Biochemist: An arginine on a target helix, with leucines nearby, meets both an asparagine and glutamates of this 92-residue minibinder. The target is an Rx N-terminal domain-containing protein from flowering plants.

Target sequence: MDEVTQAVENLKKEWSQAVEQLEVCIAAIESCGKMGKGTEEAMSLPRLNGSAQDALQLLNALQCRLDLLAEQLPTFEEVQSGQATLGSWKEQYQRLRVNLRSANLQAKANIGKAAQEEV

Starting binder: SGKDKKLKKKVKKIAKELEKLIKKQEASGKAPSLVKNLATVVKELKAASVKGMKLVLKEIVMLLKMIKQNESGETAKAIQKVIEKTEKIIAS

Predicted starting complex, target first:
Amino acid sequence: MDEVTQAVENLKKEWSQAVEQLEVCIAAIESCGKMGKGTEEAMSLPRLNGSAQDALQLLNALQCRLDLLAEQLPTFEEVQSGQATLGSWKEQYQRLRVNLRSANLQAKANIGKAAQEEV
Amino acid sequence: SGKDKKLKKKVKKIAKELEKLIKKQEASGKAPSLVKNLATVVKELKAASVKGMKLVLKEIVMLLKMIKQNESGETAKAIQKVIEKTEKIIAS
């Protein structure tokens, strides 16, 4: 297998792993405040957002690496496929950023409700 | 060729500097996934063919710039110096 082709395949595996990490963080953030422990769950938000931000930084790095590698693929069909993959990754990245923002808004709403109930 | 031997020697030196930088960044705990990614790419650099070395160095520069964004002061300056050394090797 060509060295560039192998690097692109490795990038795809890393992409999937980073997306999974980010999706786990988003789900955990979204559910903060739902368990009646809003204050304790609010203390988890900096750590969860740190992990999410770390995953976002990795996704951005993987996009940049694919951008560098795709034009070096051995055939025209492979170059086109790599560029299409990059386009798909950019779209997925933007959706994940929106989902993270929405999850944080939901967490704030949940925690606000929990704080109100404590009175 | 003599150019290839020169490139390999420069790459061996910069790989050692990159490994030291990676250990410092692992200890700091900032951007751990980027630092792990950089460590993987440095392993690829050490295994790369002469034809592939400059491409891997370009990936390394990109990762260093992203890692630098999480730093300030003397740490950011140290990373910038490694970036500049790496860029000189790419241009050689």

Structural biologist: That is the target's Arg65, and the binder faces the site mainly with its second and third helices. None of these binders has been made or assayed, so every structure and binding effect is a prediction. Each mutant is compared with the baseline, the best design up to that point.

Biochemist: The binder's Leu34, on helix 2, rests against the target's Gln57. What happens with histidine in place of Leu34?

Structural biologist: The mutant is predicted to bind much more weakly. It has no reliable docked position, so its contacts are unknown. A polar ring may be a poor substitute for leucine's greasy, branched side chain.

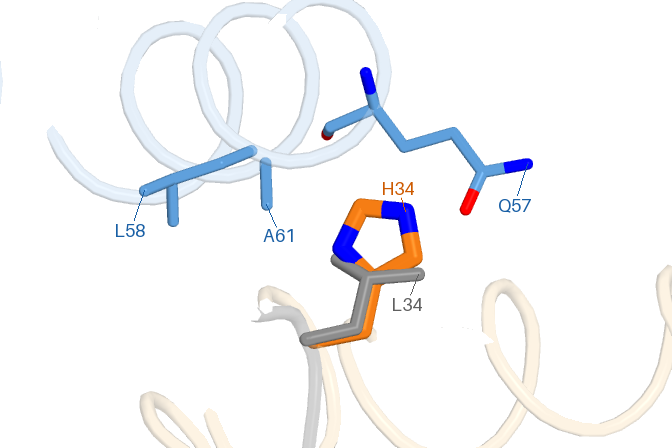
Histidine in place of Leu34, overlaid on the baseline pose near Gln57, Leu58 and Ala61, with the old side chain gray, the new one orange and target residues blue. Here and below, any dashes link polar atoms that lie close in one sampled model; the text counts only contacts that most of the models share.

Biochemist: On helix 3, the binder's Asn70 hydrogen-bonds to that same Gln57. What about glutamine in place of Asn70?

Structural biologist: The calculation strongly disfavors it and cannot place the binder with certainty. The amide is still there, so the extra length may be the trouble, though that is a guess.

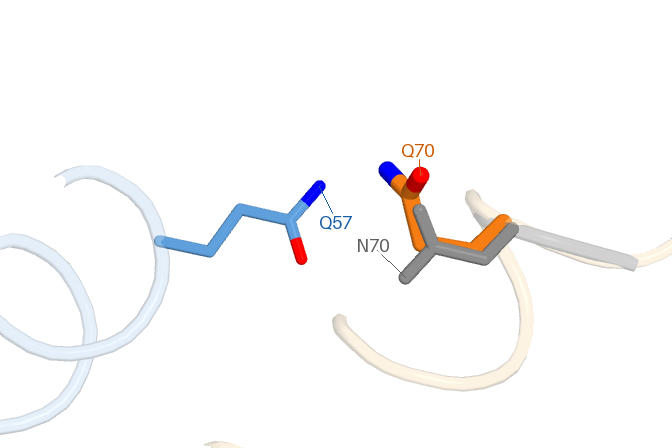
Glutamine in place of Asn70, overlaid on the baseline pose beside the target's Gln57.

Biochemist: The binder's Ser33, on helix 2, hydrogen-bonds to the target's Asp54 through both backbone and side chain, and touches Leu58. And with alanine in place of Ser33?

Structural biologist: This mutant is predicted to bind much more tightly and becomes the baseline. The backbone bond stays, and the methyl group lies against Asp54 and Leu58. The hydroxyl seems dispensable, but these contacts don't explain so large a gain.

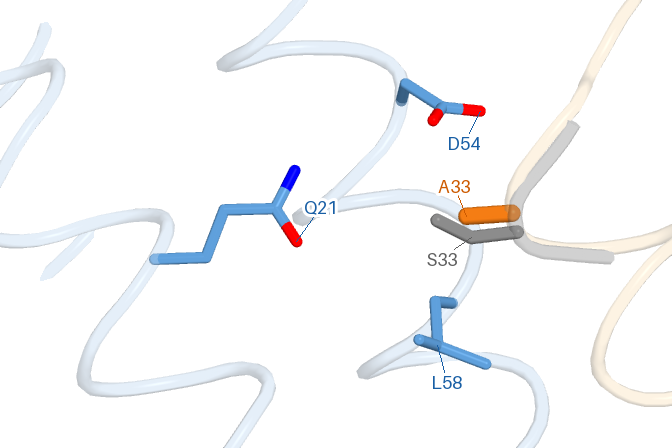
Alanine in place of Ser33, with the target's Gln21, Asp54 and Leu58.

Biochemist: Back to the binder's leucine that leans on Gln57. How does asparagine in place of Leu34 fare?

Structural biologist: It is heavily disfavored by the calculation, again without a trustworthy docking. Asparagine is near leucine in shape but polar. Together with histidine, it suggests that this position needs a hydrophobic side chain, whether for the interface or for the binder's own fold.

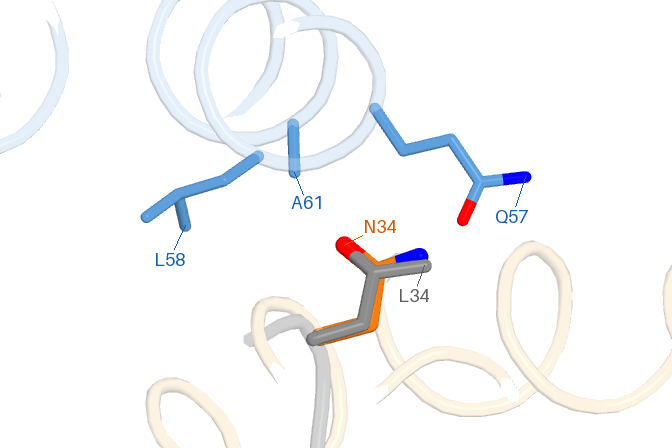
Asparagine in place of Leu34, overlaid on the baseline pose near the target's Gln57, Leu58 and Ala61.

Biochemist: The binder's Glu59, on helix 3, forms a salt bridge with Arg65 and lies against both it and the target's Leu69. What does glutamine in place of Glu59 do?

Structural biologist: The calculation favors it, and it joins Ala33 in the baseline. Gln59 hydrogen-bonds to Arg65 and still touches both residues. Perhaps a neutral amide of the same length is easier to tuck beside a leucine, since a charge is costly to shield from water.

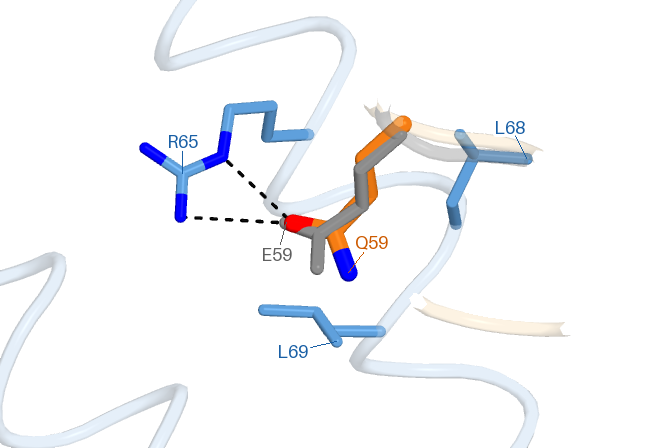
Glutamine in place of Glu59, with the target's Arg65, Leu68 and Leu69.

Biochemist: In that baseline, the binder's Ala33 has its backbone bond to Asp54 and touches Asp54 and Leu58. Suppose we put serine in place of Ala33?

Structural biologist: Predicted binding is about the same, so alanine stays. The hydroxyl bond to Asp54 returns, and the binder's Glu44 no longer sits close to the like charge of the target's Glu14. Alanine's earlier advantage doesn't reappear with Gln59 present, so it may depend on the surrounding sequence.

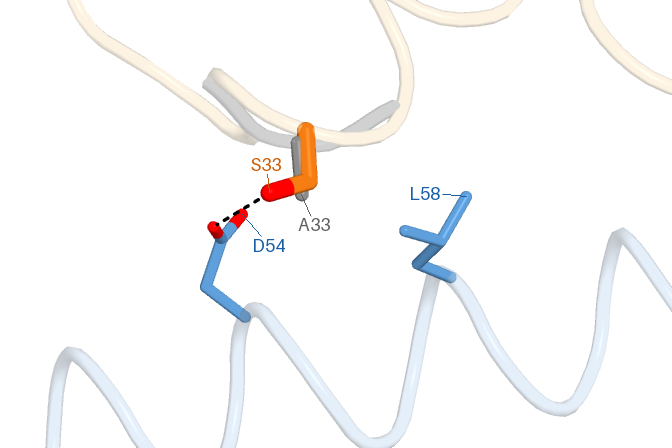
Serine in place of Ala33, with the target's Asp54 and Leu58.

Biochemist: The binder's Asn37, on helix 2, hydrogen-bonds to Glu14 and Arg65 and touches Leu58. What about glutamine in place of Asn37?

Structural biologist: The calculation has no real preference, and Asn37 is kept. Glutamine preserves those interactions and also rests against Arg65, while the binder's Met62 loses touch with the target's Ala61. Either amide can donate and accept hydrogen bonds, which probably suits a spot between an acid and a base.

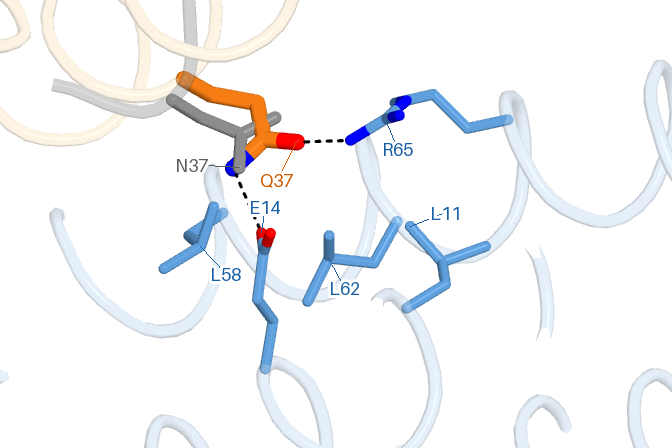
Glutamine in place of Asn37, with the target's Glu14, Leu58, Leu62 and Arg65.

Biochemist: The binder's Lys58, on helix 3, only grazes the target's Leu68. And arginine in place of Lys58?

Structural biologist: It makes little predicted difference and isn't carried forward. Arginine settles more fully against Leu68, but that contact apparently adds little.

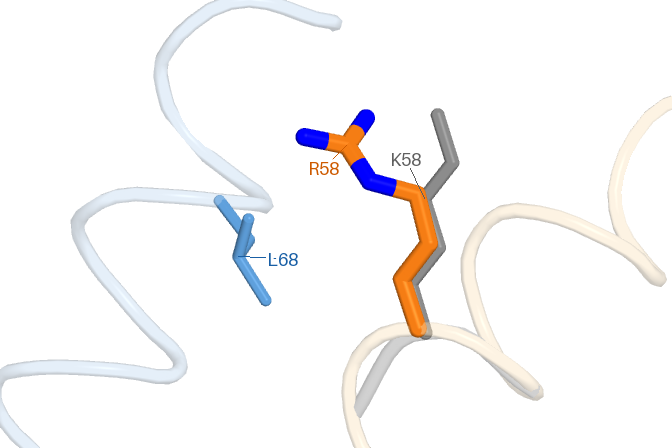
Arginine in place of the binder's Lys58, beside the target's Leu68.

Biochemist: Return to the binder's asparagine that links Glu14 and Arg65 beside Leu58. What happens with serine in place of Asn37?

Structural biologist: That mutant is predicted to bind more weakly. Serine only brushes those target residues, and the binder's Val41 loses its contact with Arg65. The side chain is polar, but probably too short to bridge the gap.

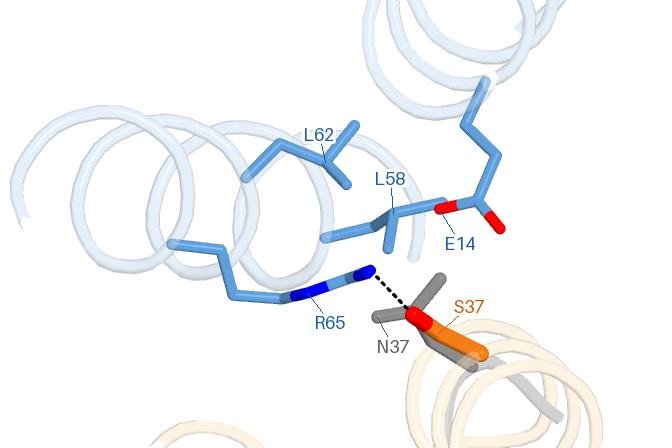
Serine in place of Asn37, with the target's Glu14, Leu58 and Arg65.

Biochemist: In a loop, the binder's Ser49 hydrogen-bonds to the target's Glu3 through backbone and side chain. How about threonine in place of Ser49?

Structural biologist: Binding is expected to be essentially unchanged, and serine remains. Threonine keeps those bonds and adds some surface contact with Glu3. Both residues offer a hydroxyl to the carboxylate, and the extra methyl seems unimportant.

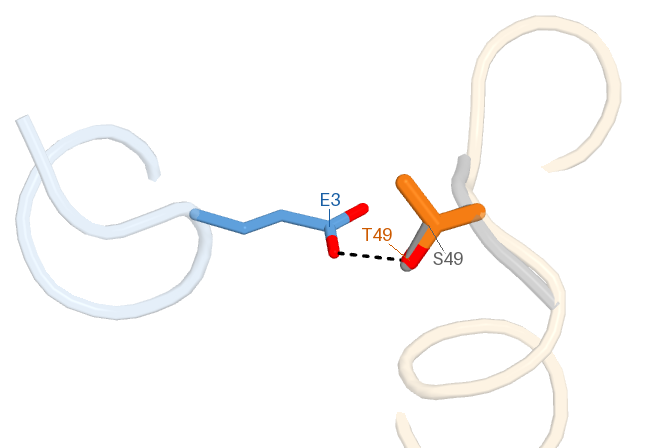
Threonine in place of Ser49, beside the target's Glu3.

Biochemist: In the present baseline, the binder's Asn70 makes only glancing contact with Gln57. What does serine in place of Asn70 do?

Structural biologist: The calculation rates the two about equally, so the baseline stands. Serine has no lasting contact with the target, suggesting that none is needed here. That fits the idea that glutamine's problem was size, although glutamine was tried in the starting design.

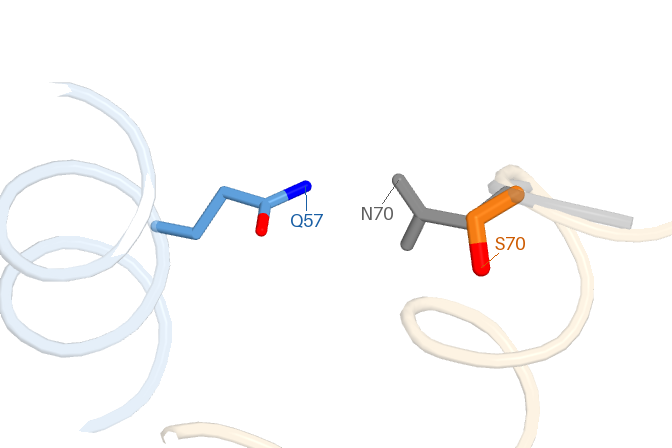
Serine in place of Asn70, near the target's Gln57.

Biochemist: The binder's Gln59 hydrogen-bonds to Arg65 and lies along it and Leu69. What about asparagine in place of Gln59?

Structural biologist: This one is disfavored by the calculation. Asparagine keeps its hold on Arg65 but no longer reaches Leu69. Elsewhere on the binder, Leu63 gains contact with Arg65 and Val41 loses it. A neutral amide alone seems insufficient, and glutamine's length probably matters too.

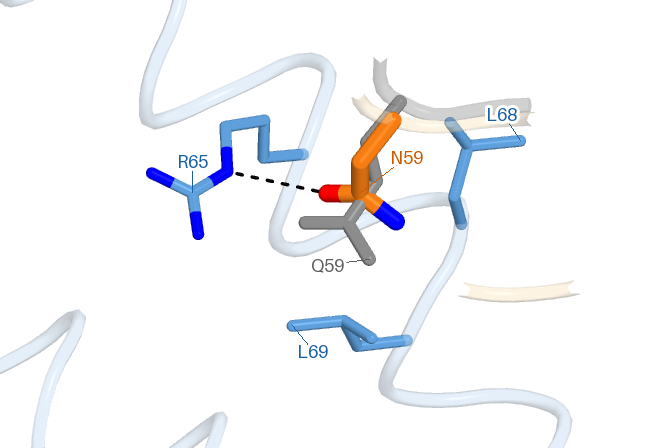
Asparagine in place of Gln59, with the target's Arg65, Leu68 and Leu69.

Biochemist: The binder's Leu55, on helix 3, nestles against the target's Leu68, Leu69 and Gln72. And with alanine in place of Leu55?

Structural biologist: The mutant is predicted to bind more weakly. All that remains is a faint touch on Gln72. A methyl group likely cannot cover the hydrophobic patch formed by the target's leucines.

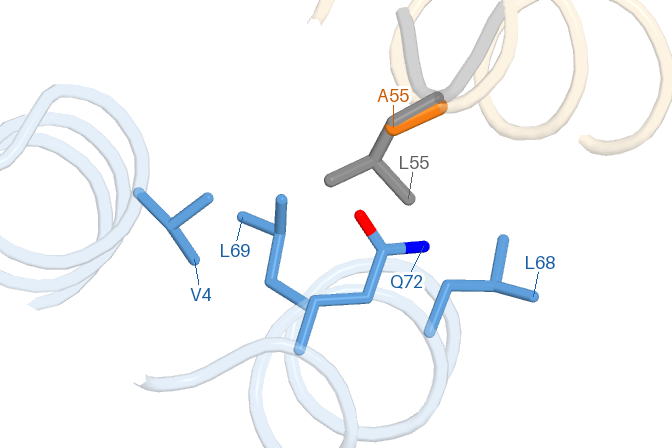
Alanine in place of Leu55, with the target's Leu68, Leu69 and Gln72.

Biochemist: The binder's Asn37 still bonds to Glu14 and Arg65 and touches Leu58. How does histidine in place of Asn37 compare?

Structural biologist: It comes out roughly level in the calculation and isn't adopted. Histidine keeps the hydrogen bonds and lies against the target's Leu58, Leu62 and Arg65. On the binder, Gln59 picks up Leu68, Glu44 is no longer close to Glu14, and Met62 loses Ala61. Asparagine, glutamine and histidine all span the gap that serine cannot, so that bridge probably counts for more than added surface.

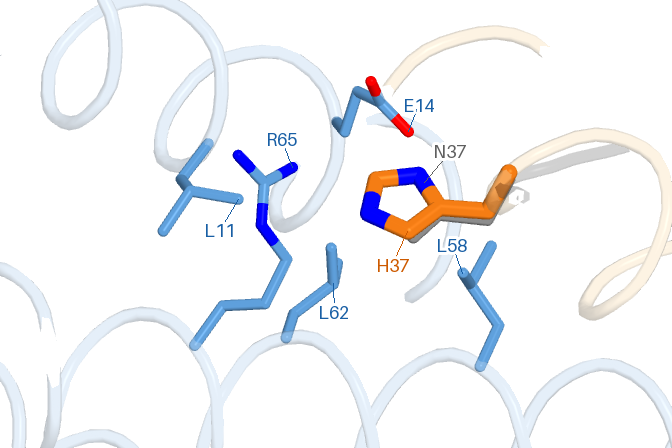
Histidine in place of Asn37, with the target's Glu14, Leu58, Leu62 and Arg65.

Biochemist: The binder's Ala33 touches Asp54 and Leu58, and its backbone bonds to Asp54. What about glycine in place of Ala33?

Structural biologist: No appreciable change in binding is predicted, and alanine is retained. Glycine loses the side-chain contacts but keeps the backbone bond. Alanine, serine and glycine all share that bond, which may be why they behave alike in this baseline.

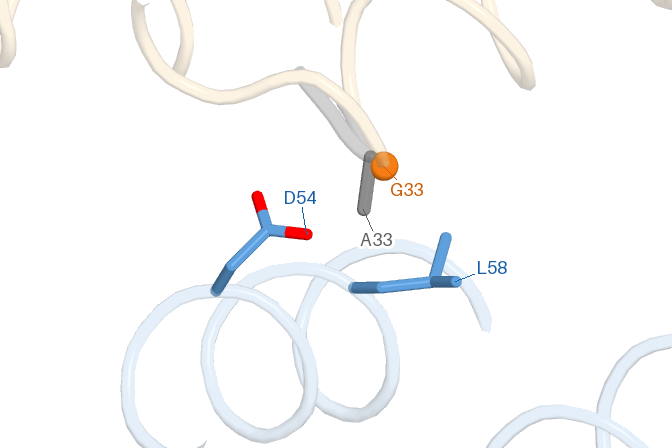
Glycine in place of Ala33, with the target's Asp54 and Leu58.

Biochemist: The binder's Val41, on helix 2, sits against Arg65. What happens with phenylalanine in place of Val41?

Structural biologist: The mutant is predicted to bind far more weakly, and no dependable arrangement of the complex emerges. The ring may be too bulky for a spot where several binder side chains already converge on Arg65.

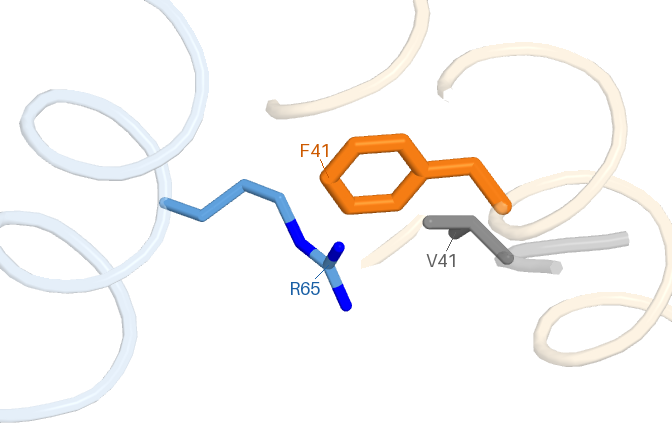
Phenylalanine in place of Val41, overlaid on the baseline pose beside the target's Arg65.

Biochemist: Which design is best overall?

Structural biologist: The one with alanine in place of Ser33 and glutamine in place of Glu59. It is predicted to bind much more tightly than the starting design, with a confidently modelled interface.

Final binder: SGKDKKLKKKVKKIAKELEKLIKKQEASGKAPALVKNLATVVKELKAASVKGMKLVLKQIVMLLKMIKQNESGETAKAIQKVIEKTEKIIAS

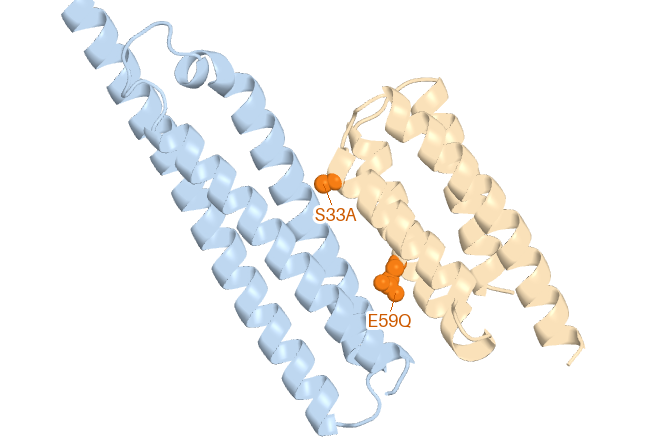
The whole final complex, with the target pale blue, the binder pale orange and the changed side chains, Ala33 and Gln59, as orange spheres.

Biochemist: So what does this target want from a binder?

Structural biologist: Around the target's Arg65, the predictions favor side chains of suitable reach. Binder position 37 needs a polar group that also reaches Glu14, such as asparagine, glutamine or histidine. At 59, glutamine is favored, being neutral yet long enough to touch Leu69, and at 41 the compact valine is preferred to phenylalanine.

The predictions also favor leucine at 34 against Gln57, and at 55 against Leu68, Leu69 and Gln72. Small residues suit position 33, where the backbone bonds to Asp54, and either serine or threonine serves at 49, facing Glu3. The binder's Pro32, Glu44, Met62 and Met66 also touch the target but were never varied.

The changes to avoid, by these predictions, are polar replacements at 34, shorter side chains at 37, 55 or 59, a bulky ring at 41, and glutamine at 70.